# Side-chain edits in a minibinder against a monooxygenase family protein

Target, an antibiotic biosynthesis monooxygenase family protein from Pseudonocardiaceae: MIVLVNKMTVLGSAETYERLYERAGRYMEEQPGLIRYQLARSQKQPDVYFNVAEWETAEAFEQAARGERFAELLADLTGLVESDQDVYQVVFEGAPTSGE

Starting binder, 71 residues: SVRATYFAMLRGIFAIERSMEKEIANASGGERKALKKKFAETVVKSYDELLQFLQENLEQYMKEKAEEEAQ

Here is the predicted structure of the unmutated complex.
């Protein structure tokens, strides 16, 4: 499992950014190997967002990212954000021990 | 190692994307539209090159991956 963390600073309309990002998210939801993702907005800096996406493997993310659709979705976001993305290994993880 | 190179190439793609985002943010009109098209083409090409590297080095890549997971 790998984690992609992307810090994004919105340069314009946050509403426009969130709408466009949702389209990218719907694409990624259909891709093999995505475990989960979240887009979080900073409460202190409302123009700053973090995307945290968990993928089964880096190769699975690469496969999802090769599509022209992904490139088009990213191109729609260009100029609306400044991004800083990196890839991380999971060191450990936990979940609540209580059932539902 | 082959896996270290793969991840360095992936991070290189992120750096290219970040650089082009800045260029597009500073452009307007037809130049901005042309740069967005170039951005999409560059992303497709970059990930195709990453897949080609993986395919050419697949046996060694998978060997290194298995060794890391056994640790």
């Amino acid at each position: 499992m790998i984690v992609l963390v992307n810090k994004m600073t919105v340069l314009g309309s946050a509403e426009t950014y969130e709408r466009l990002y949702e389209r990218a998210g719907r694409y990624m939801e259909e891709q093999p190997g995505l475990i989960r993702y979240q887009l979080a907005r900073s409460q202190k800096q409302p123009d700053v967002y973090f995307n945290v996406a968990e993928w089964e493997t880096a190769e699975a993310f690469e496969q999802a990212a090769r599509g022209e659709r992904f490139a088009e979705l990213l191109a729609d976001l260009t100029g609306l954000v400044e991004s800083d993305q990196d890839v991380y290994q999971v060191v450990f993880e936990g979940a609540p021990t209580s059932g539902e | 190692s082959v896996r270290a190179t793969y991840f360095a190439m992936l991070r290189g793609i992120f750096a290219i994307e970040r650089s082009m985002e800045k260029e597009i943010a500073n452009a307007s009109g037809g130049e901005r539209k042309a740069l967005k098209k170039k951005f999409a083409e560059t992303v497709v090409k970059s990930y195709d090159e990453l897949l080609q590297f993986l395919q050419e080095n697949l046996e060694q890549y998978m060997k290194e991956k298995a060794e890391e997971e056994a640790q």

The site combines a largely helical stretch of the target, from T57 to G79, with strand residues L4 and V81 to V87. Binder helix 1 lies mainly against the strands, and helix 2 follows the target's helices. All structures and binding effects described here are computed, and none is measured. Each trial edits the parent, meaning the best binder up to that point.

## Trial 1: A25V

Binder A25, in helix 1, only grazes target L11 and G79. With A25V, the model predicts tighter binding. Valine rests against both loop residues, so its two extra methyl groups probably fill space that alanine leaves open. The edit is carried forward.

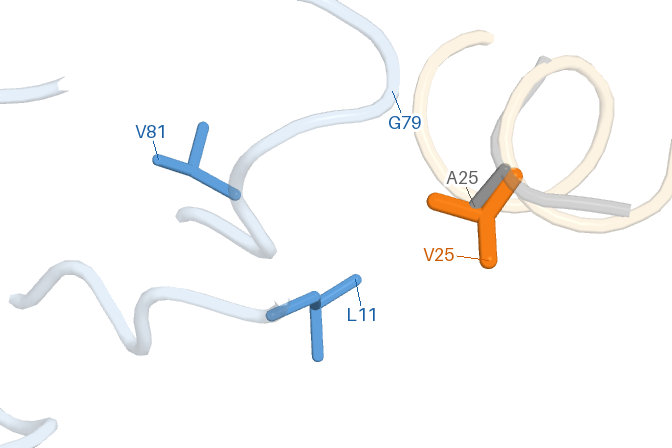
A25V beside target L11, G79 and V81, with the old side chain gray, the new one orange and target residues blue. In every panel, a dashed line is a polar contact in that particular model; a bond that most other predictions lack is treated as absent in the text.

## Trial 2: E21W

Binder E21 hydrogen bonds to the backbone and side chain of target S83. The E21W variant sharply reduces predicted binding relative to the parent. The model cannot place this binder reliably. A bulky indole probably cannot replace a carboxylate that accepts hydrogen bonds from the strand.

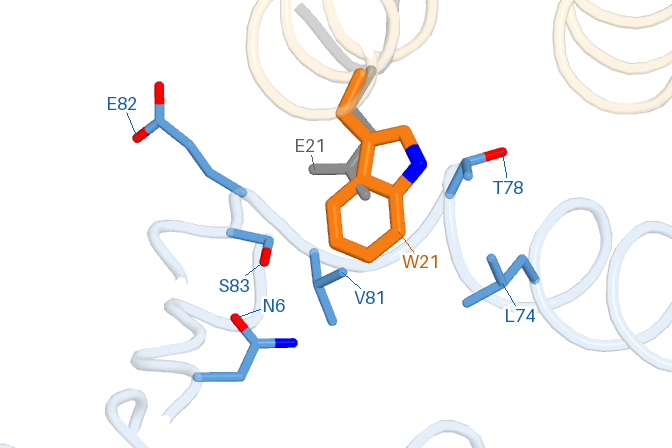
E21W with target N6, L74, T78, V81, E82 and S83.

## Trial 3: F14V

The ring of binder F14 lies against target L4, F61, Q85 and D86. Per the model, binding after F14V moves steeply downward. No dependable complex emerges. Valine is also hydrophobic, but is likely too short to span the target's strands and helix as the ring does.

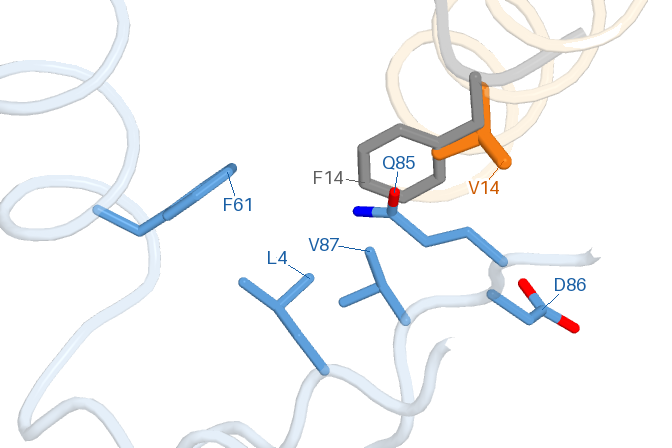
F14V with target L4, F61, Q85, D86 and V87.

## Trial 4: Y61K

Binder Y61, in helix 2, leans on target E59 and hydrogen bonds to it. If we introduce Y61K, we see much looser predicted binding. Despite its complementary charge, lysine makes no lasting target contact. Helix 1 gains a few contacts, but F7, L10 and F14 lose theirs with target A58, F61 and L4, respectively. The tyrosine may help seat the whole binder.

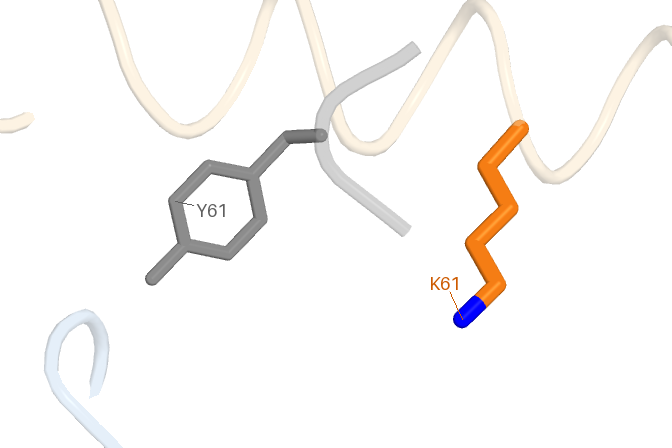
Y61K, with the old binder laid onto the new pose and no target residue near enough to draw.

## Trial 5: V43S

Binder V43 sits against target A71. The predicted effect of V43S is to weaken binding greatly. The binding mode becomes uncertain. Serine is smaller, more polar and a poor helix former, any of which could unsettle this nonpolar contact.

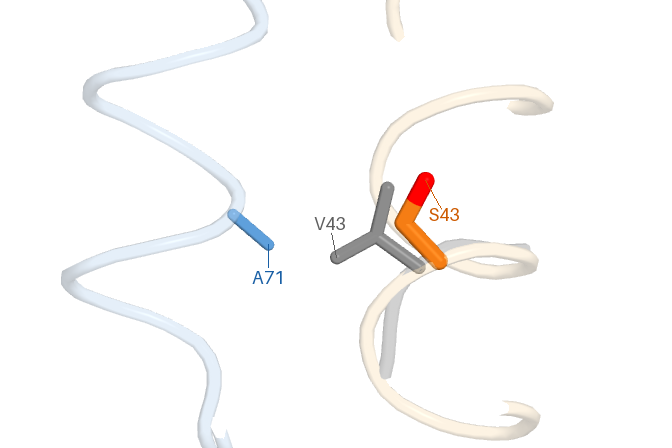
V43S laid onto the parent's pose, with target A71.

## Trial 6: Y47W

Binder Y47 nestles among target F61, E62, A65 and R66. Modelled binding after Y47W moves neither up nor down to any clear degree. Tryptophan touches the same residues, suggesting that either ring covers this surface and that the hydroxyl is dispensable. The parent keeps Y47.

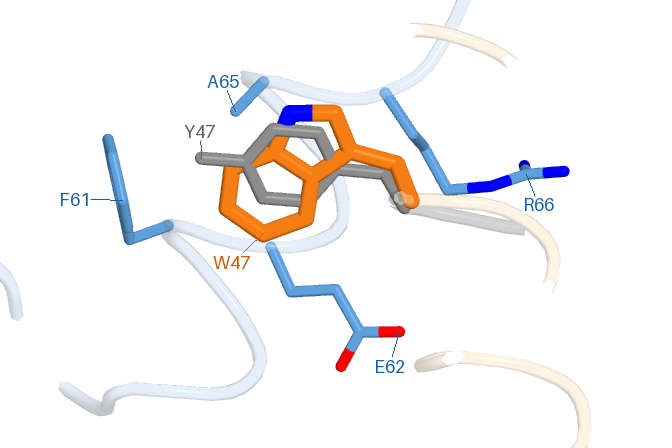
Y47W with target F61, E62, A65 and R66.

## Trial 7: R11N/Y47L

Binder R11 brushes target D86 and V87, while Y47 occupies the patch around target F61 and A65. If we introduce R11N/Y47L, the prediction is far looser binding. The model finds no convincing placement. Losing the ring is a plausible cause, but so is losing a positive charge near target D86, and this trial cannot separate them.

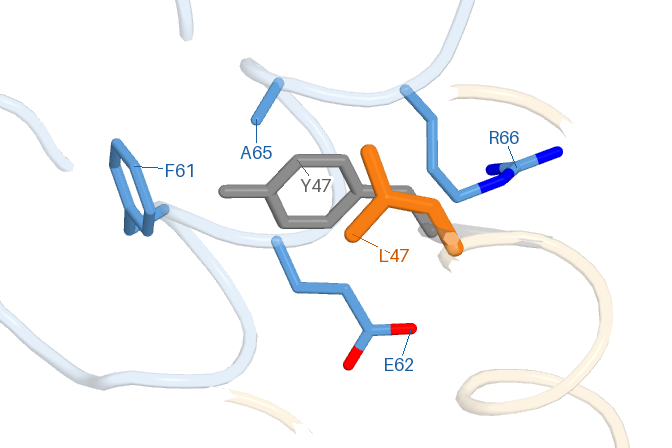
Y47L laid onto the parent's pose, with target F61, E62, A65 and R66.

## Trial 8: R18F/V44R

Binder R18 lies along target S83 and forms a salt bridge with D84, and binder V44 touches target E68. The R18F/V44R variant severely reduces computed binding. Its position on the target is unresolved. Phenylalanine cannot keep the salt bridge, and arginine may fit poorly in place of a compact valine; either or both could be responsible.

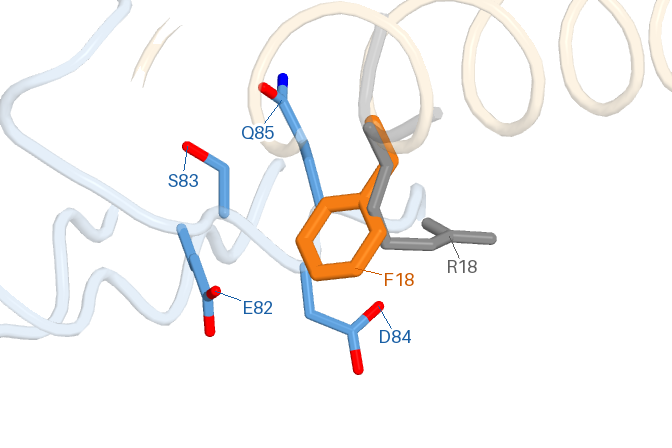
R18F laid onto the parent's pose, with target E82, S83, D84 and Q85.

## Trial 9: F7G

Binder F7 covers target A58 and V87. Per the model, binding drops heavily after F7G. No trustworthy arrangement is found. Glycine removes the hydrophobic side chain and tends to destabilize helices, so both packing and fold may suffer.

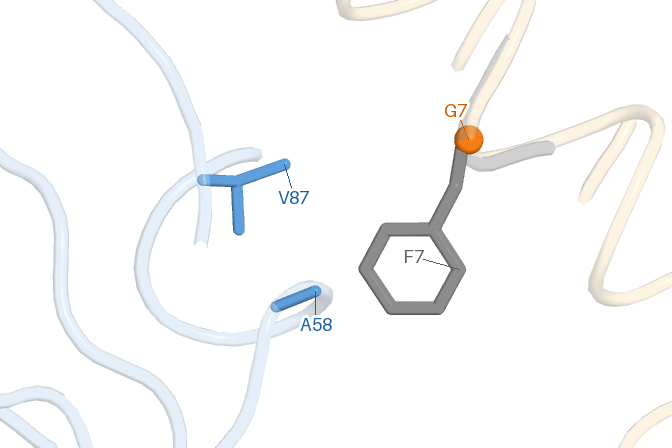
F7G laid onto the parent's pose, with target A58 and V87.

## Trial 10: D48E

Binder D48 forms a salt bridge with target R66. With D48E, we see much looser binding in the prediction. Glutamate keeps the charge but scarcely meets the arginine, and binder R32 and K36 lose hydrogen bonds to the backbone of target G79 and A75. One extra methylene apparently puts the carboxylate out of position.

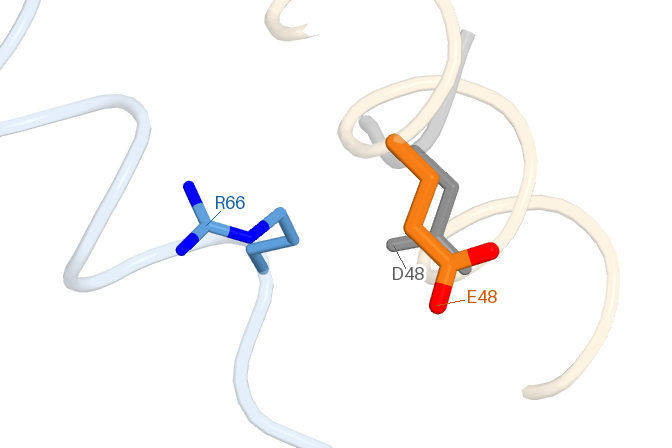
D48E with target R66.

## Trial 11: F39M

Binder F39 rests on target L74, A75 and T78. What F39M does to predicted binding is reduce it substantially. Methionine retains target L74 and T78 but loses A75, while binder A40 and V43 lose touch with target A71. A broad, rigid ring seems to brace this part of helix 2 better than a flexible chain.

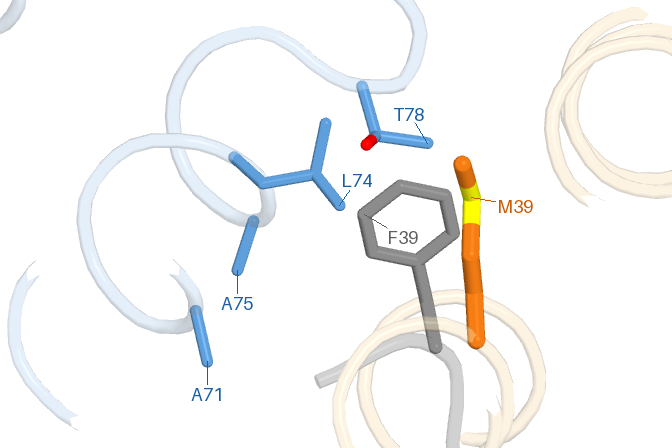
F39M with target A71, L74, A75 and T78.

## Trial 12: Y47R

Binder Y47 contacts target F61, E62, A65 and R66. After Y47R, computed binding moves far downward. The model settles on no credible complex. Given that tryptophan is tolerated, the patch probably favors an aromatic ring, and arginine would also bring a like charge near target R66.

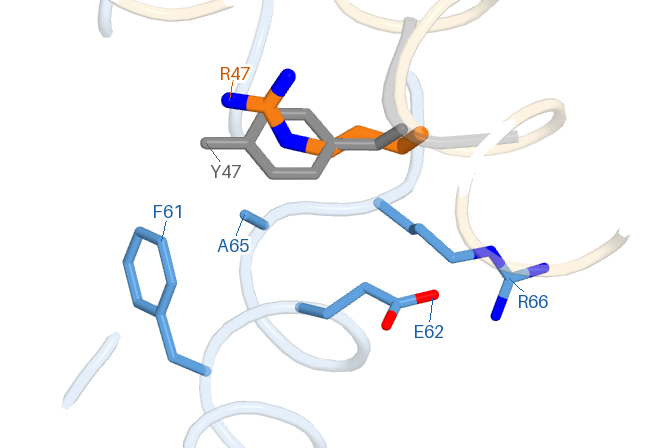
Y47R laid onto the parent's pose, with target F61, E62, A65 and R66.

## Trial 13: A40R

Binder A40 touches only target A71. If we introduce A40R, we see tighter predicted binding. Arginine extends across target A71, E72 and A75, although binder R32 loses its hydrogen bond to the target G79 backbone. The wider coverage likely helps, and the charge may suit target E72 even without a salt bridge. This variant becomes the parent.

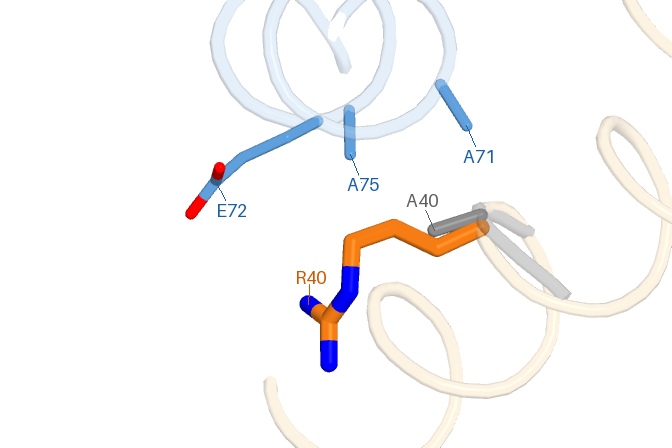
A40R with target A71, E72 and A75.

## Trial 14: Y61R

In the new parent, binder Y61 still touches and hydrogen bonds to target E59. The Y61R variant greatly reduces modelled binding. Like lysine, arginine finds no consistent partner. Some contacts appear elsewhere, but binder F7, F14 and K36 lose contacts with target A58, F61 and T78, respectively. Positive charge appears to be no substitute for the phenol.

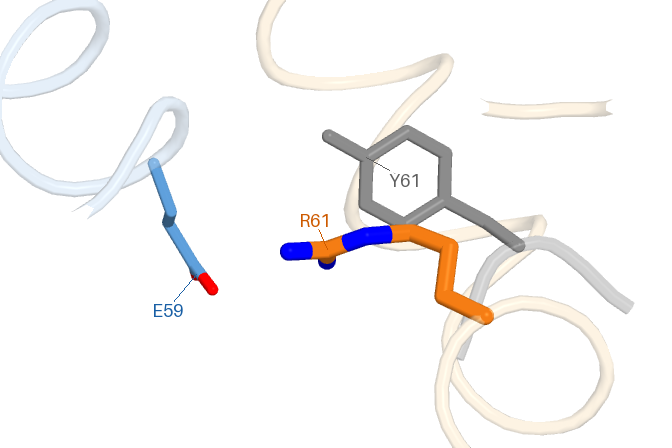
Y61R with target E59.

## Trial 15: L51H/L54R

Binder L51 lies against target E62 and R66, with a backbone hydrogen bond to E62, while binder L54 only skims target E59 and E62. Per the model, binding after L51H/L54R moves upward. H51 hydrogen bonds to target E62, Q63 and R66, and R54 rests on target E59 and forms a salt bridge with E62. Binder R3 also gains a salt bridge to target E59, and L10 and V43 add nonpolar contacts. Polar side chains probably suit this charged surface better than leucines, though neither edit can be credited alone. Both are carried forward.

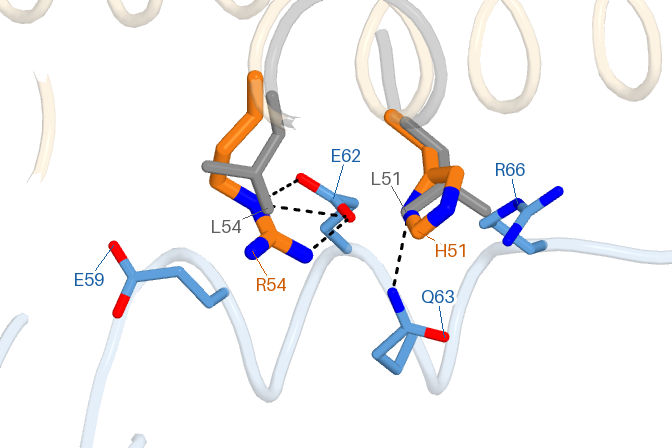
L51H/L54R with target E59, E62, Q63 and R66.

## Trial 16: K36N

Binder K36 hydrogen bonds to the backbone of target A75 and T78, and to the T78 side chain. With K36N, predicted binding holds about steady. Asparagine keeps the bonds to the target A75 backbone and T78 side chain, suggesting that hydrogen bonding matters more here than charge. The parent retains K36.

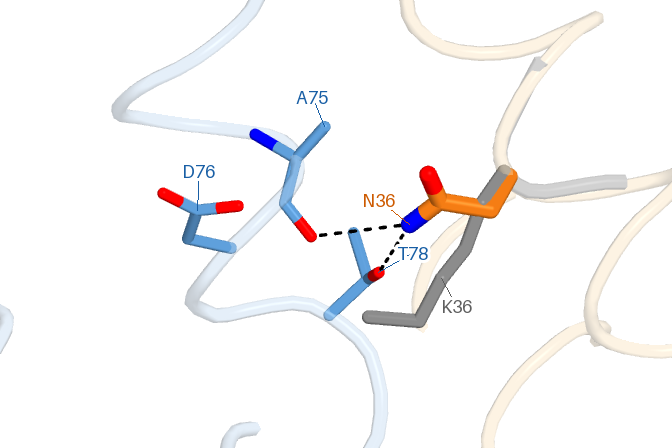
K36N with target A75, D76 and T78.

## Trial 17: Y61R

Binder Y61 keeps its hydrogen bond and contact with target E59 in the parent that now carries H51 and R54. Here the predicted effect of Y61R is to reduce binding. Arginine again has no persistent contact, and binder R3 loses its salt bridge to target E59, while F7 gains contact with target I2. The penalty is milder than in trial 14, perhaps because H51 and R54 help hold this region, but Y61 stays.

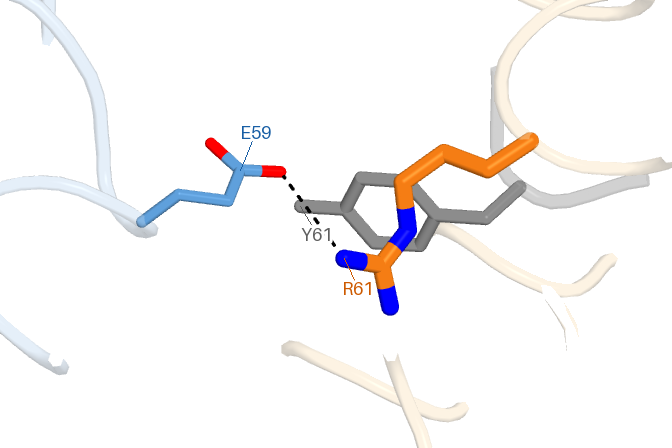
Y61R with target E59.

## The resulting design

The best design carries A25V/A40R/L51H/L54R. Its interface is modelled with confidence, and it is predicted to bind far better than the starting binder.

Final sequence: SVRATYFAMLRGIFAIERSMEKEIVNASGGERKALKKKFRETVVKSYDELHQFRQENLEQYMKEKAEEEAQ

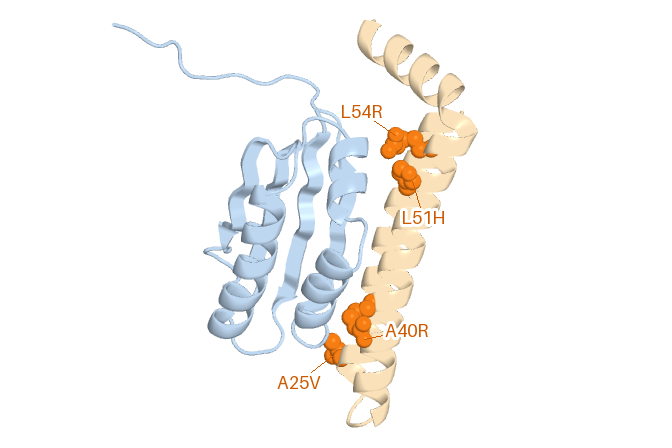
The final complex, with the target pale blue, the binder pale orange and side chains that differ from the start as orange spheres.

## What the target wants from a binder

The predictions favor an aromatic core: binder F7 over target A58 and V87, F14 against target L4 and F61, F39 on target L74, A75 and T78, and tyrosine or tryptophan at binder 47 beside target F61 and A65. Valines at binder 25 and 43 supply compact nonpolar contacts.

Around this core, they favor well-placed polar groups: binder E21 at target S83, D48 at target R66 and Y61 at target E59. The binder's salt bridge from R18 to target D84 is retained, though never tested alone. Arginine at binder 40 and the H51/R54 pair suit the acidic helical surface, and binder 36 accepts lysine or asparagine.

The predictions disfavor trading the core rings for nonaromatic side chains, making binder 43 small and polar, putting tryptophan at binder 21 and lengthening binder D48. They also disfavor lysine or arginine at binder 61, where an opposite charge alone does not secure a contact with the target.